Fitting a nanobody to an arginine-rich helical surface

An arginine on one of the target's helices reaches into the nanobody, meeting its framework and two of its binding loops, CDR2 and CDR3. The target is an HTH IS408-type domain-containing protein from Actinomycetes. All structures and binding outcomes here are computed predictions, not measurements.

The target sequence is: MVRKIQAKLVLRLRAQGLSGRAIARSQGMSRRSVSDVLDAARAVGVGWDDVAGKTDGEVYALLFPGRGERESVYEQPDWARVHRELARVGVTLRILHGEYADGCRRTGKPHMGYDRFCKLYAAYVQKLA

The starting nanobody is: EVQLLESGGGLVQPGGSLRLSCAASGRDLSNYAMAWFRQAPGKERELVSEIEDDGDTDYADSVKGRFTISRDNSKNTLYLQMNSLKPEDTAVYYCNAATWSGGKLTQYWGQGTLVTVSS

A model of the two together, with the target as the first chain:
């Protein structure tokens, strides 16, 4: 899976003359992920000069429309509550994800998986710092 | 004038084989990445396979083990050998050549060749 910070970087490195294999090796990416970026760029018709002034998020959205939409489909957890509840003895992210998922099922709404839940919670905590 | 001309498409039974060719003219494309894309009716165009100027290849999961991309730089021609064809391979197949030199994407598309896999 191509991460948001990788899309712009791949285009920059390819413009500098690195092969797709060299980009993958130097950046710790799979060769498929590098190809995904370059193929999306062909489909949209953009090179480095077209995206140099854009943020990583803007470039990602340009190349991969709908991936952000998929993330936004999910009912968002109450991260402030999750953070408060984790301070209580015996409360884990697994338990809190389970409660979140059960709530979504009762209301017929889609929910994110545990791995995504943990990643987004970590991002929430990082913003509090 | 750079032009890409695909050929080799046609009607074939499931399990059959076809070989697509893409003859390039107007410029030596040895330093370009080349690729095959396909588009089935009502669907978005998707990558099938690519071959870089250094010979590195990649394939969509749906065609791995069945399709083989190759190029002959002396003839300025790209090939796709398609074996064990399935009805879901039915699409118009497009040749693409691309380079990112100078920070600009320079690319060319062929007009496509139809592949129909049907009983």
């Amino acid at each position: 899976m191509v991460r948001k910070i990788q899309a712009k970087l791949v285009l920059r490195l390819r413009a500098q003359g690195l092969s797709g294999r060299a980009i993958a090796r130097s950046q710790g990416m799979s060769r498929r992920s590098v190809s995904d970026v370059l193929d999306a760029a062909r489909a949209v018709g953009v090179g480095w000069d077209d995206v140099a002034g854009k943020t990583d998020g803007e470039v990602y959205a340009l190349l991969f429309p709908g991936r952000g939409e998929r993330e936004s489909v999910y009912e968002q957890p109450d991260w402030a509550r999750v953070h408060r509840e984790l301070a209580r003895v015996g409360v884990t992210l697994r338990i809190l994800h389970g409660e979140y998922a059960d709530g979504c099922r009762r209301t017929g709404k889609p929910h994110m998986g545990y791995d995504r839940f943990c990643k987004l919670y970590a991002a929430y905590v990082q913003k509090l710092a | 004038e750079v032009q890409l001309l695909e050929s080799g498409g046609g009607l074939v039974q499931p399990g059959g084989s076809l070989r697509l060719s893409c003859a390039a003219s107007g410029r030596d494309l040895s330093n370009y990445a080349m690729a095959w894309f396909r588009q089935a009716p009502g669907k978005e165009r998707e990558l099938v396979s690519e071959i870089e100027d250094d010979g590195d290849t990649d394939y969509a999961d749906s065609v791995k083990g069945r399709f083989t991309i190759s190029r002959d730089n002396s003839k300025n021609t790209l090939y796709l050998q398609m074996n064990s064809l399935k009805p879901e391979d039915t699409a118009v197949y497009y040749c693409n050549a691309a380079t990112w030199s100078g920070g600009k994407l320079t690319q060319y598309w062929g007009q496509g060749t139809l592949v129909t896999v049907s009983s």

Numbering runs sequentially along each chain, not by an antibody scheme, which makes that arginine Arg42. Nearby, target Arg14, Arg21, Arg31 and Arg32 face acidic residues in CDR2. Each trial mutates the working design, the best nanobody so far.

Would the nanobody bind better or worse after Thr99 to Ser, at a CDR3 position with no lasting target contact? Neither: predicted binding is similar, and the mutation is not kept. Serine makes no lasting contact either, though binder Trp100 gains packing against target Leu11, Ala41 and Gly47.

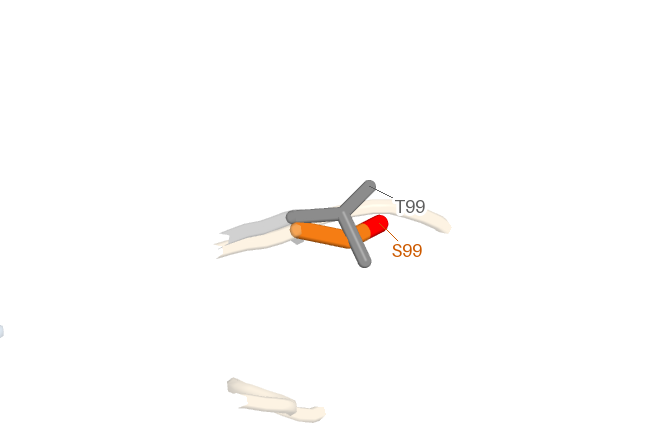
Thr99 to Ser, with the old side chain gray and the new one orange; target residues, blue in close-ups, are too distant to appear. Throughout, dashed lines are the polar contacts of just the one model drawn; only those that persist from model to model count as bonds in the text.

Binder Ala33 in CDR1 grazes target Arg14 and Arg42, while Lys104 in CDR3 grazes target Asp49. Do Ala33 to Asn and Lys104 to Ser leave affinity intact? No, predicted affinity drops sharply. No reliable complex emerges, so both are discarded, and neither can be blamed alone.

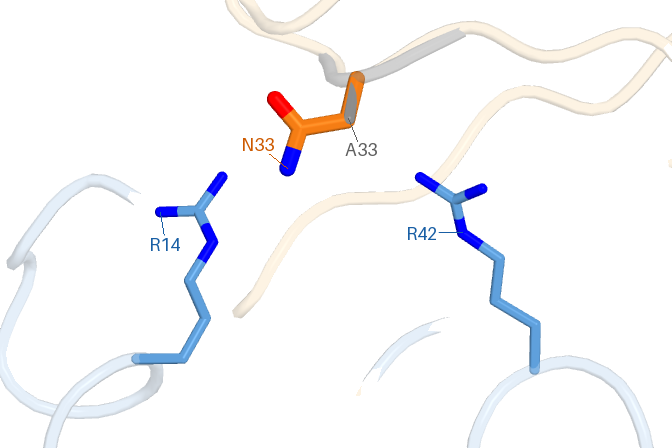
Ala33 to Asn, overlaid on the earlier pose, with target Arg14 and Arg42.

In CDR3, Asn96 lightly touches target Arg42, as Lys104 does target Asp49. Is binding up, down or flat after Asn96 to Glu and Lys104 to Arg? Far down, the prediction says, and the pair is dropped. The charges look complementary, but there is no dependable pose to explain the loss.

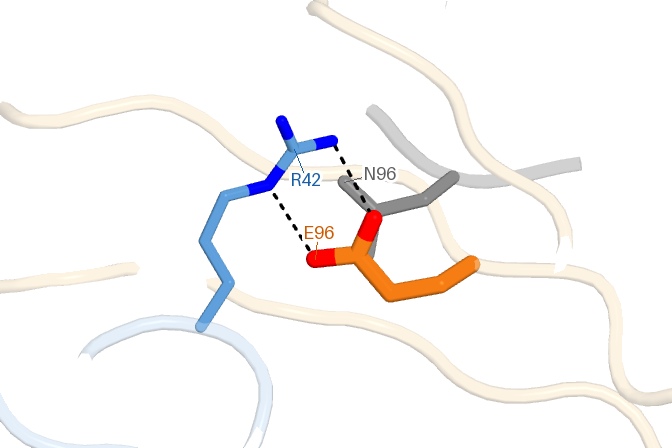
Asn96 to Glu beside target Arg42.

Binder Ala35 in CDR1 brushes target Arg42, and Asp58 in CDR2 forms a salt bridge with target Arg32 and a hydrogen bond with Ser35. Does binding fall after Ala35 to Asp and Asp58 to Glu? Yes, it is predicted to fall steeply, and neither stays. The docking becomes uncertain, suggesting that an acid needs more than a nearby arginine to fit.

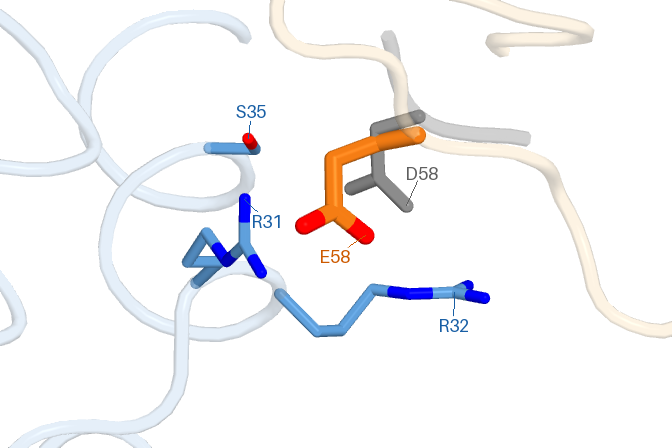
Asp58 to Glu with target Arg31, Arg32 and Ser35.

Does Ala33 to Leu, at the CDR1 position skimming target Arg14 and Arg42, make the nanobody stick better? Yes, predicted binding improves, and this becomes the working design. Leucine lightly touches both arginines and target Leu38. Binder Trp100 gains packing on target Ala41 and a hydrogen bond to the Val46 backbone, while binder Leu47 leaves target Asp39. The larger nonpolar side chain may fill spare room and help seat CDR3.

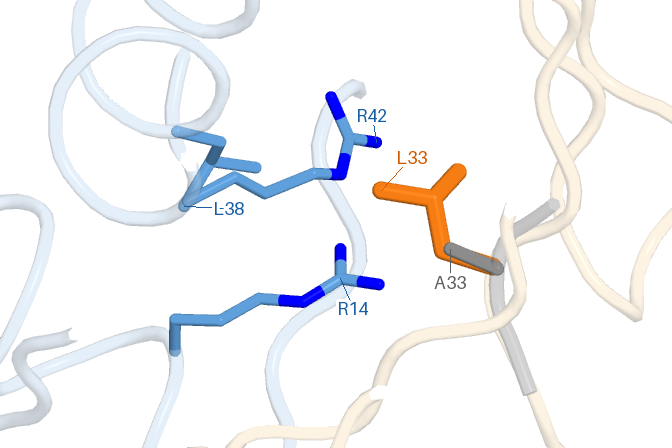
Ala33 to Leu with target Arg14, Leu38 and Arg42.

Binder Asp58 pairs with target Arg32 and Ser35, and Leu105 in CDR3 rests on the target loop at Gly45 and Val46. Would binding be better or worse after Asp58 to Gln and Leu105 to Gln? Better, by prediction, and both are carried forward.

Gln105 keeps the loop packing, while Gln58 only brushes its former partners. Binder Gly102 gains a backbone hydrogen bond with target Ala15. However, binder Glu50 and Glu52 lose hydrogen bonds, and target Asp39 loses binder Phe37 while drawing near the like-charged Glu50. These mixed changes do not clearly explain the gain.

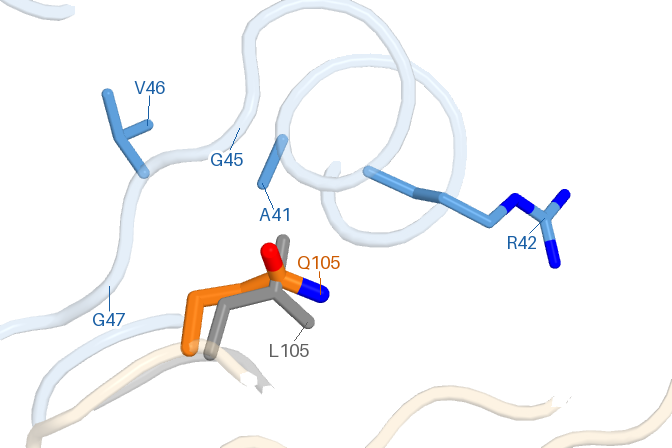
Leu105 to Gln with target Ala41, Arg42, Gly45, Val46 and Gly47.

In CDR2, Glu52 forms salt bridges with target Arg14 and Arg31, and Asp54 with target Arg21. Does affinity survive Glu52 to Ile and Asp54 to Phe? No, computed affinity plunges, and the acids stay. No convincing pose remains, plausibly because nonpolar side chains leave those arginines without charge partners.

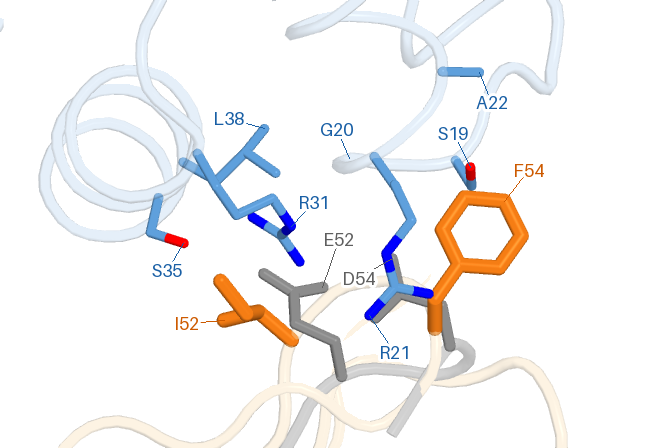
Glu52 to Ile and Asp54 to Phe, overlaid on the earlier pose, with target residues including Ser19, Arg21 and Arg31.

Binder Glu50 in CDR2 forms a salt bridge with target Arg42 but lies near the negative Asp39. Up, down or flat: where does Glu50 to Phe take binding? Far down in the prediction, so it is rejected. The complex is unresolved, but losing the bridge or adding a bulky ring probably costs more than removing the repulsion saves.

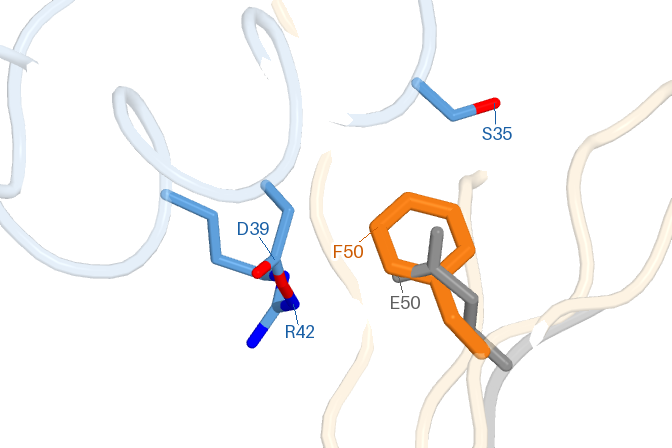
Glu50 to Phe with target Ser35, Asp39 and Arg42.

With binder Glu50 still beside target Asp39 and Arg42, and binder Lys104 skimming target Asp49, does binding go down after Glu50 to Arg and Lys104 to Gly? Yes, modelled binding is much weaker, and both are set aside.

Arg50 does form a salt bridge with target Asp39 and a hydrogen bond with Ser35, while Gly104 grazes target Gly47 and Asp49. But the bridge to Arg42 disappears, as do the links from binder Glu52 to target Arg14 and binder Gly102 to target Ala15. An attractive new charge pair may not repay what is lost around it.

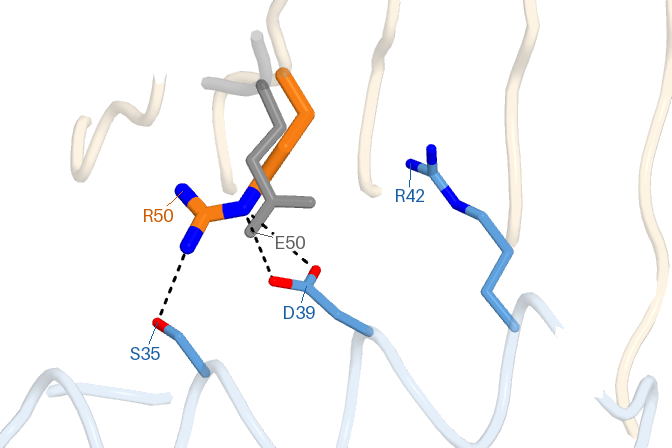
Glu50 to Arg with target Ser35, Asp39 and Arg42.

In CDR3, Thr99 has no stable partner and Ser101 just reaches target Ala15. Do Thr99 to Ser and Ser101 to Met tighten binding? Yes, predicted binding improves, and both join the working design. Ser99 still has no partner, while Met101 lies against target Gly17. Since Thr99 to Ser alone was neutral earlier, methionine's longer reach is the likelier cause.

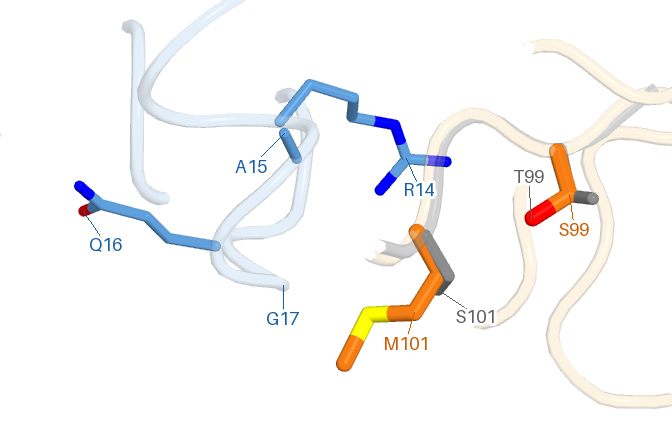
Ser101 to Met and Thr99 to Ser with target Arg14, Ala15, Gln16 and Gly17.

Binder Leu33 brushes target Arg14 and Arg42, while binder Asp54 hydrogen-bonds to target Ser19 and forms a salt bridge with Arg21. Would the nanobody bind more or less tightly after Leu33 to Met and Asp54 to Asn? Less tightly, as modelled, so neither is kept. Met33 packs against target Leu38, but Asn54 retains only a faint touch on Ser19, and binder Asp56 loses its bridge to target Arg31. The lost charge pairing probably outweighs the added packing.

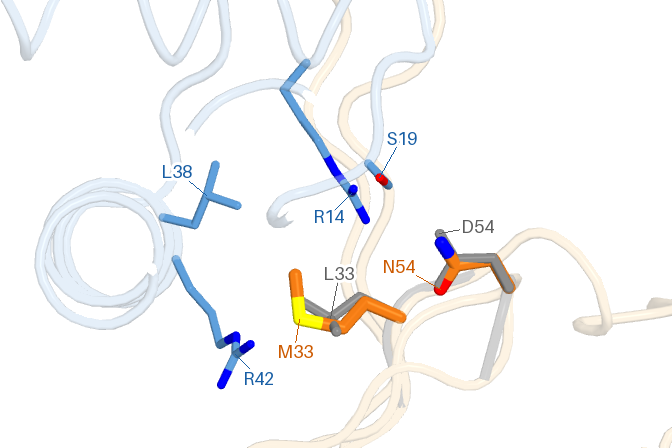
Asp54 to Asn and Leu33 to Met, with the old binder overlaid on the new pose, near target Arg14, Ser19, Leu38 and Arg42.

Binder Trp100 nestles among target Arg14, Leu38, Ala41 and Arg42 and hydrogen-bonds to the Val46 backbone; binder Ala35 grazes Arg42. Do Ala35 to Glu and Trp100 to Lys leave affinity intact? No, predicted affinity collapses, and both are dropped. No credible pose is found. Lysine probably cannot replace the broad ring among positive charges, though the new acid may also hurt.

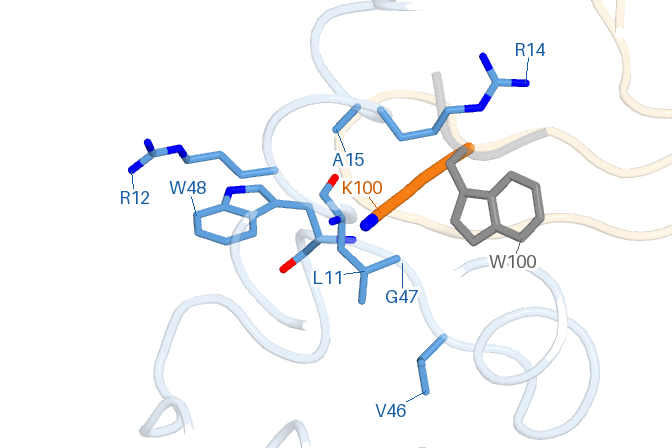
Trp100 to Lys, overlaid on the earlier pose, with target residues including Leu11, Arg14 and Val46.

Is binding up, down or flat after binder Asn96 to Phe, at the fringe of target Arg42? Down heavily, in the prediction, so asparagine stays. Without a trustworthy pose the cause is unclear, but a ring may crowd the arginine or disturb the base of CDR3.

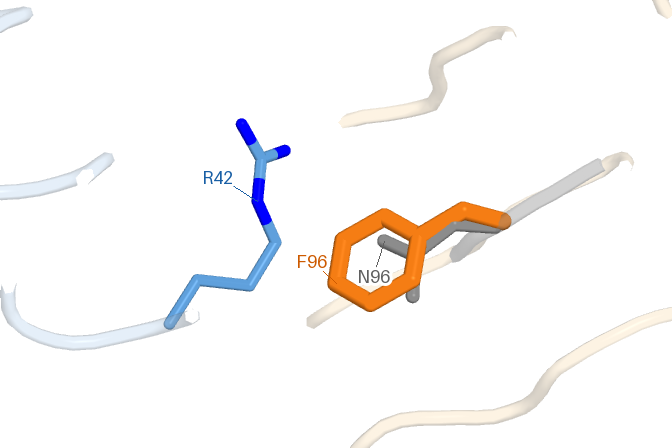
Asn96 to Phe, overlaid on the earlier pose, beside target Arg42.

In CDR3, Gly103 makes backbone hydrogen bonds with target Trp48 and Asp49, while Gln107 lies against target Arg42 and hydrogen-bonds to its backbone. Does binding decline after Gly103 to Phe and Gln107 to Asp? Yes, a large decline is predicted, and the working design stands. The nanobody finds no clear placement. Close backbone pairing may need glycine, and aspartate cannot donate a hydrogen bond as glutamine can.

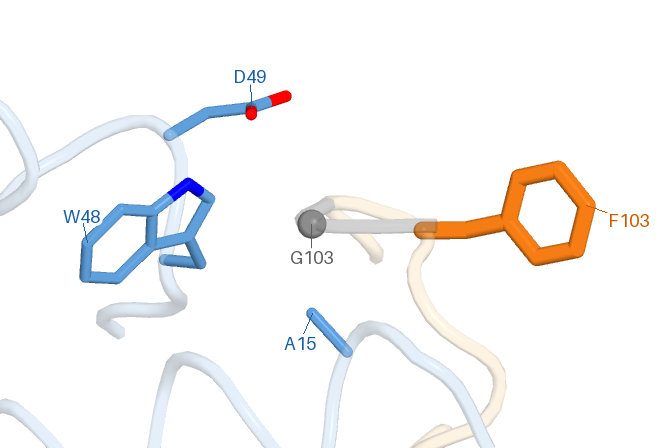
Gly103 to Phe, overlaid on the earlier pose, with target Ala15, Trp48 and Asp49.

Binder Glu52 bridges target Arg14 and Arg31, and binder Asn96 skims target Arg42. Do Glu52 to Gly and Asn96 to Tyr make the nanobody stick better? No, predicted binding is far worse, and neither is adopted. The pose is unreliable, and either change could be responsible: one removes salt bridges, and the other puts a ring where phenylalanine already fared badly.

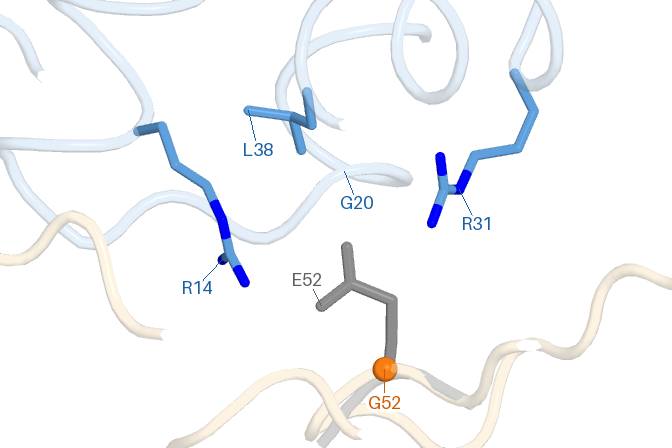
Glu52 to Gly, overlaid on the earlier pose, with target Arg14, Gly20, Arg31 and Leu38.

Asp56 in CDR2 forms salt bridges with target Arg21 and Arg31, and Ala98 in CDR3 sits against target Arg42. Would binding be better or worse after Asp56 to Glu and Ala98 to Tyr? Much worse, by prediction, and both are discarded. No firm pose emerges; tyrosine may be too large, or the longer acid may misplace its charge.

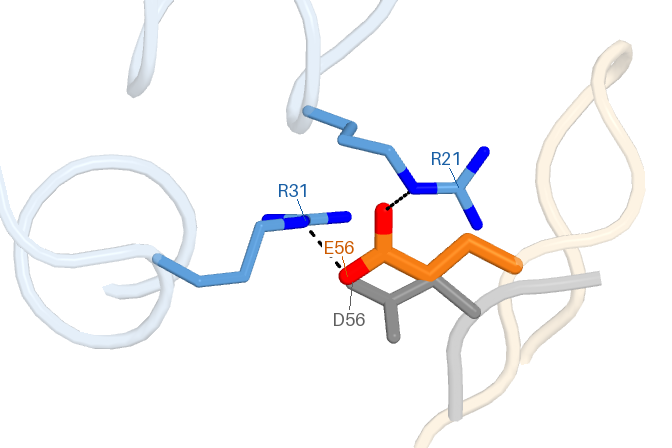
Asp56 to Glu with target Arg21 and Arg31.

The best design overall carries Ala33 to Leu, Asp58 to Gln, Thr99 to Ser, Ser101 to Met and Leu105 to Gln. It is predicted to bind far better than the start, with a confidently modelled interface.

Its sequence is: EVQLLESGGGLVQPGGSLRLSCAASGRDLSNYLMAWFRQAPGKERELVSEIEDDGDTQYADSVKGRFTISRDNSKNTLYLQMNSLKPEDTAVYYCNAASWMGGKQTQYWGQGTLVTVSS

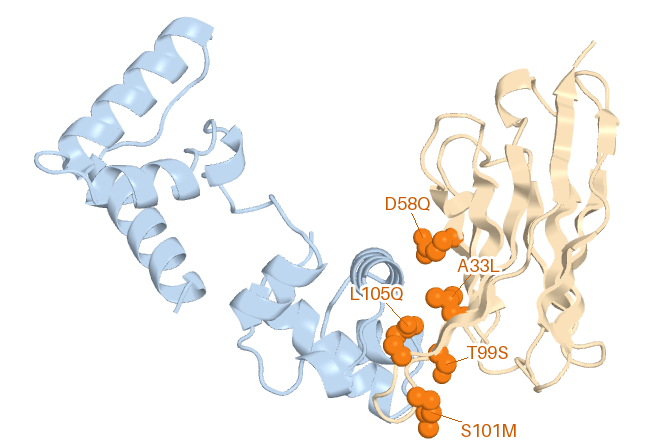
The final complex, with the target pale blue, the binder pale orange and the changed side chains as orange spheres.

Against this target, the predictions favor an acidic CDR2, with Glu50 facing target Arg42, and Glu52, Asp54 and Asp56 meeting target Arg14, Arg21 and Arg31. Binder position 58 can be neutral: in the final complex its glutamine hydrogen-bonds to target Arg32. In CDR3, they favor the broad ring of Trp100, glycines at 102 and 103 for backbone pairing, and a small Ala98 that joins Gln107 and framework Phe37 around target Arg42.

Predicted gains come with leucine at binder position 33, methionine at 101, and glutamines at 58 and 105 together. The predictions disfavor replacing Glu50 or putting an aromatic ring at 96. On the less certain evidence of paired mutations, they also argue against acids at 35, bulk at 98 or 103, and giving up Trp100 or the acids at 52 and 54.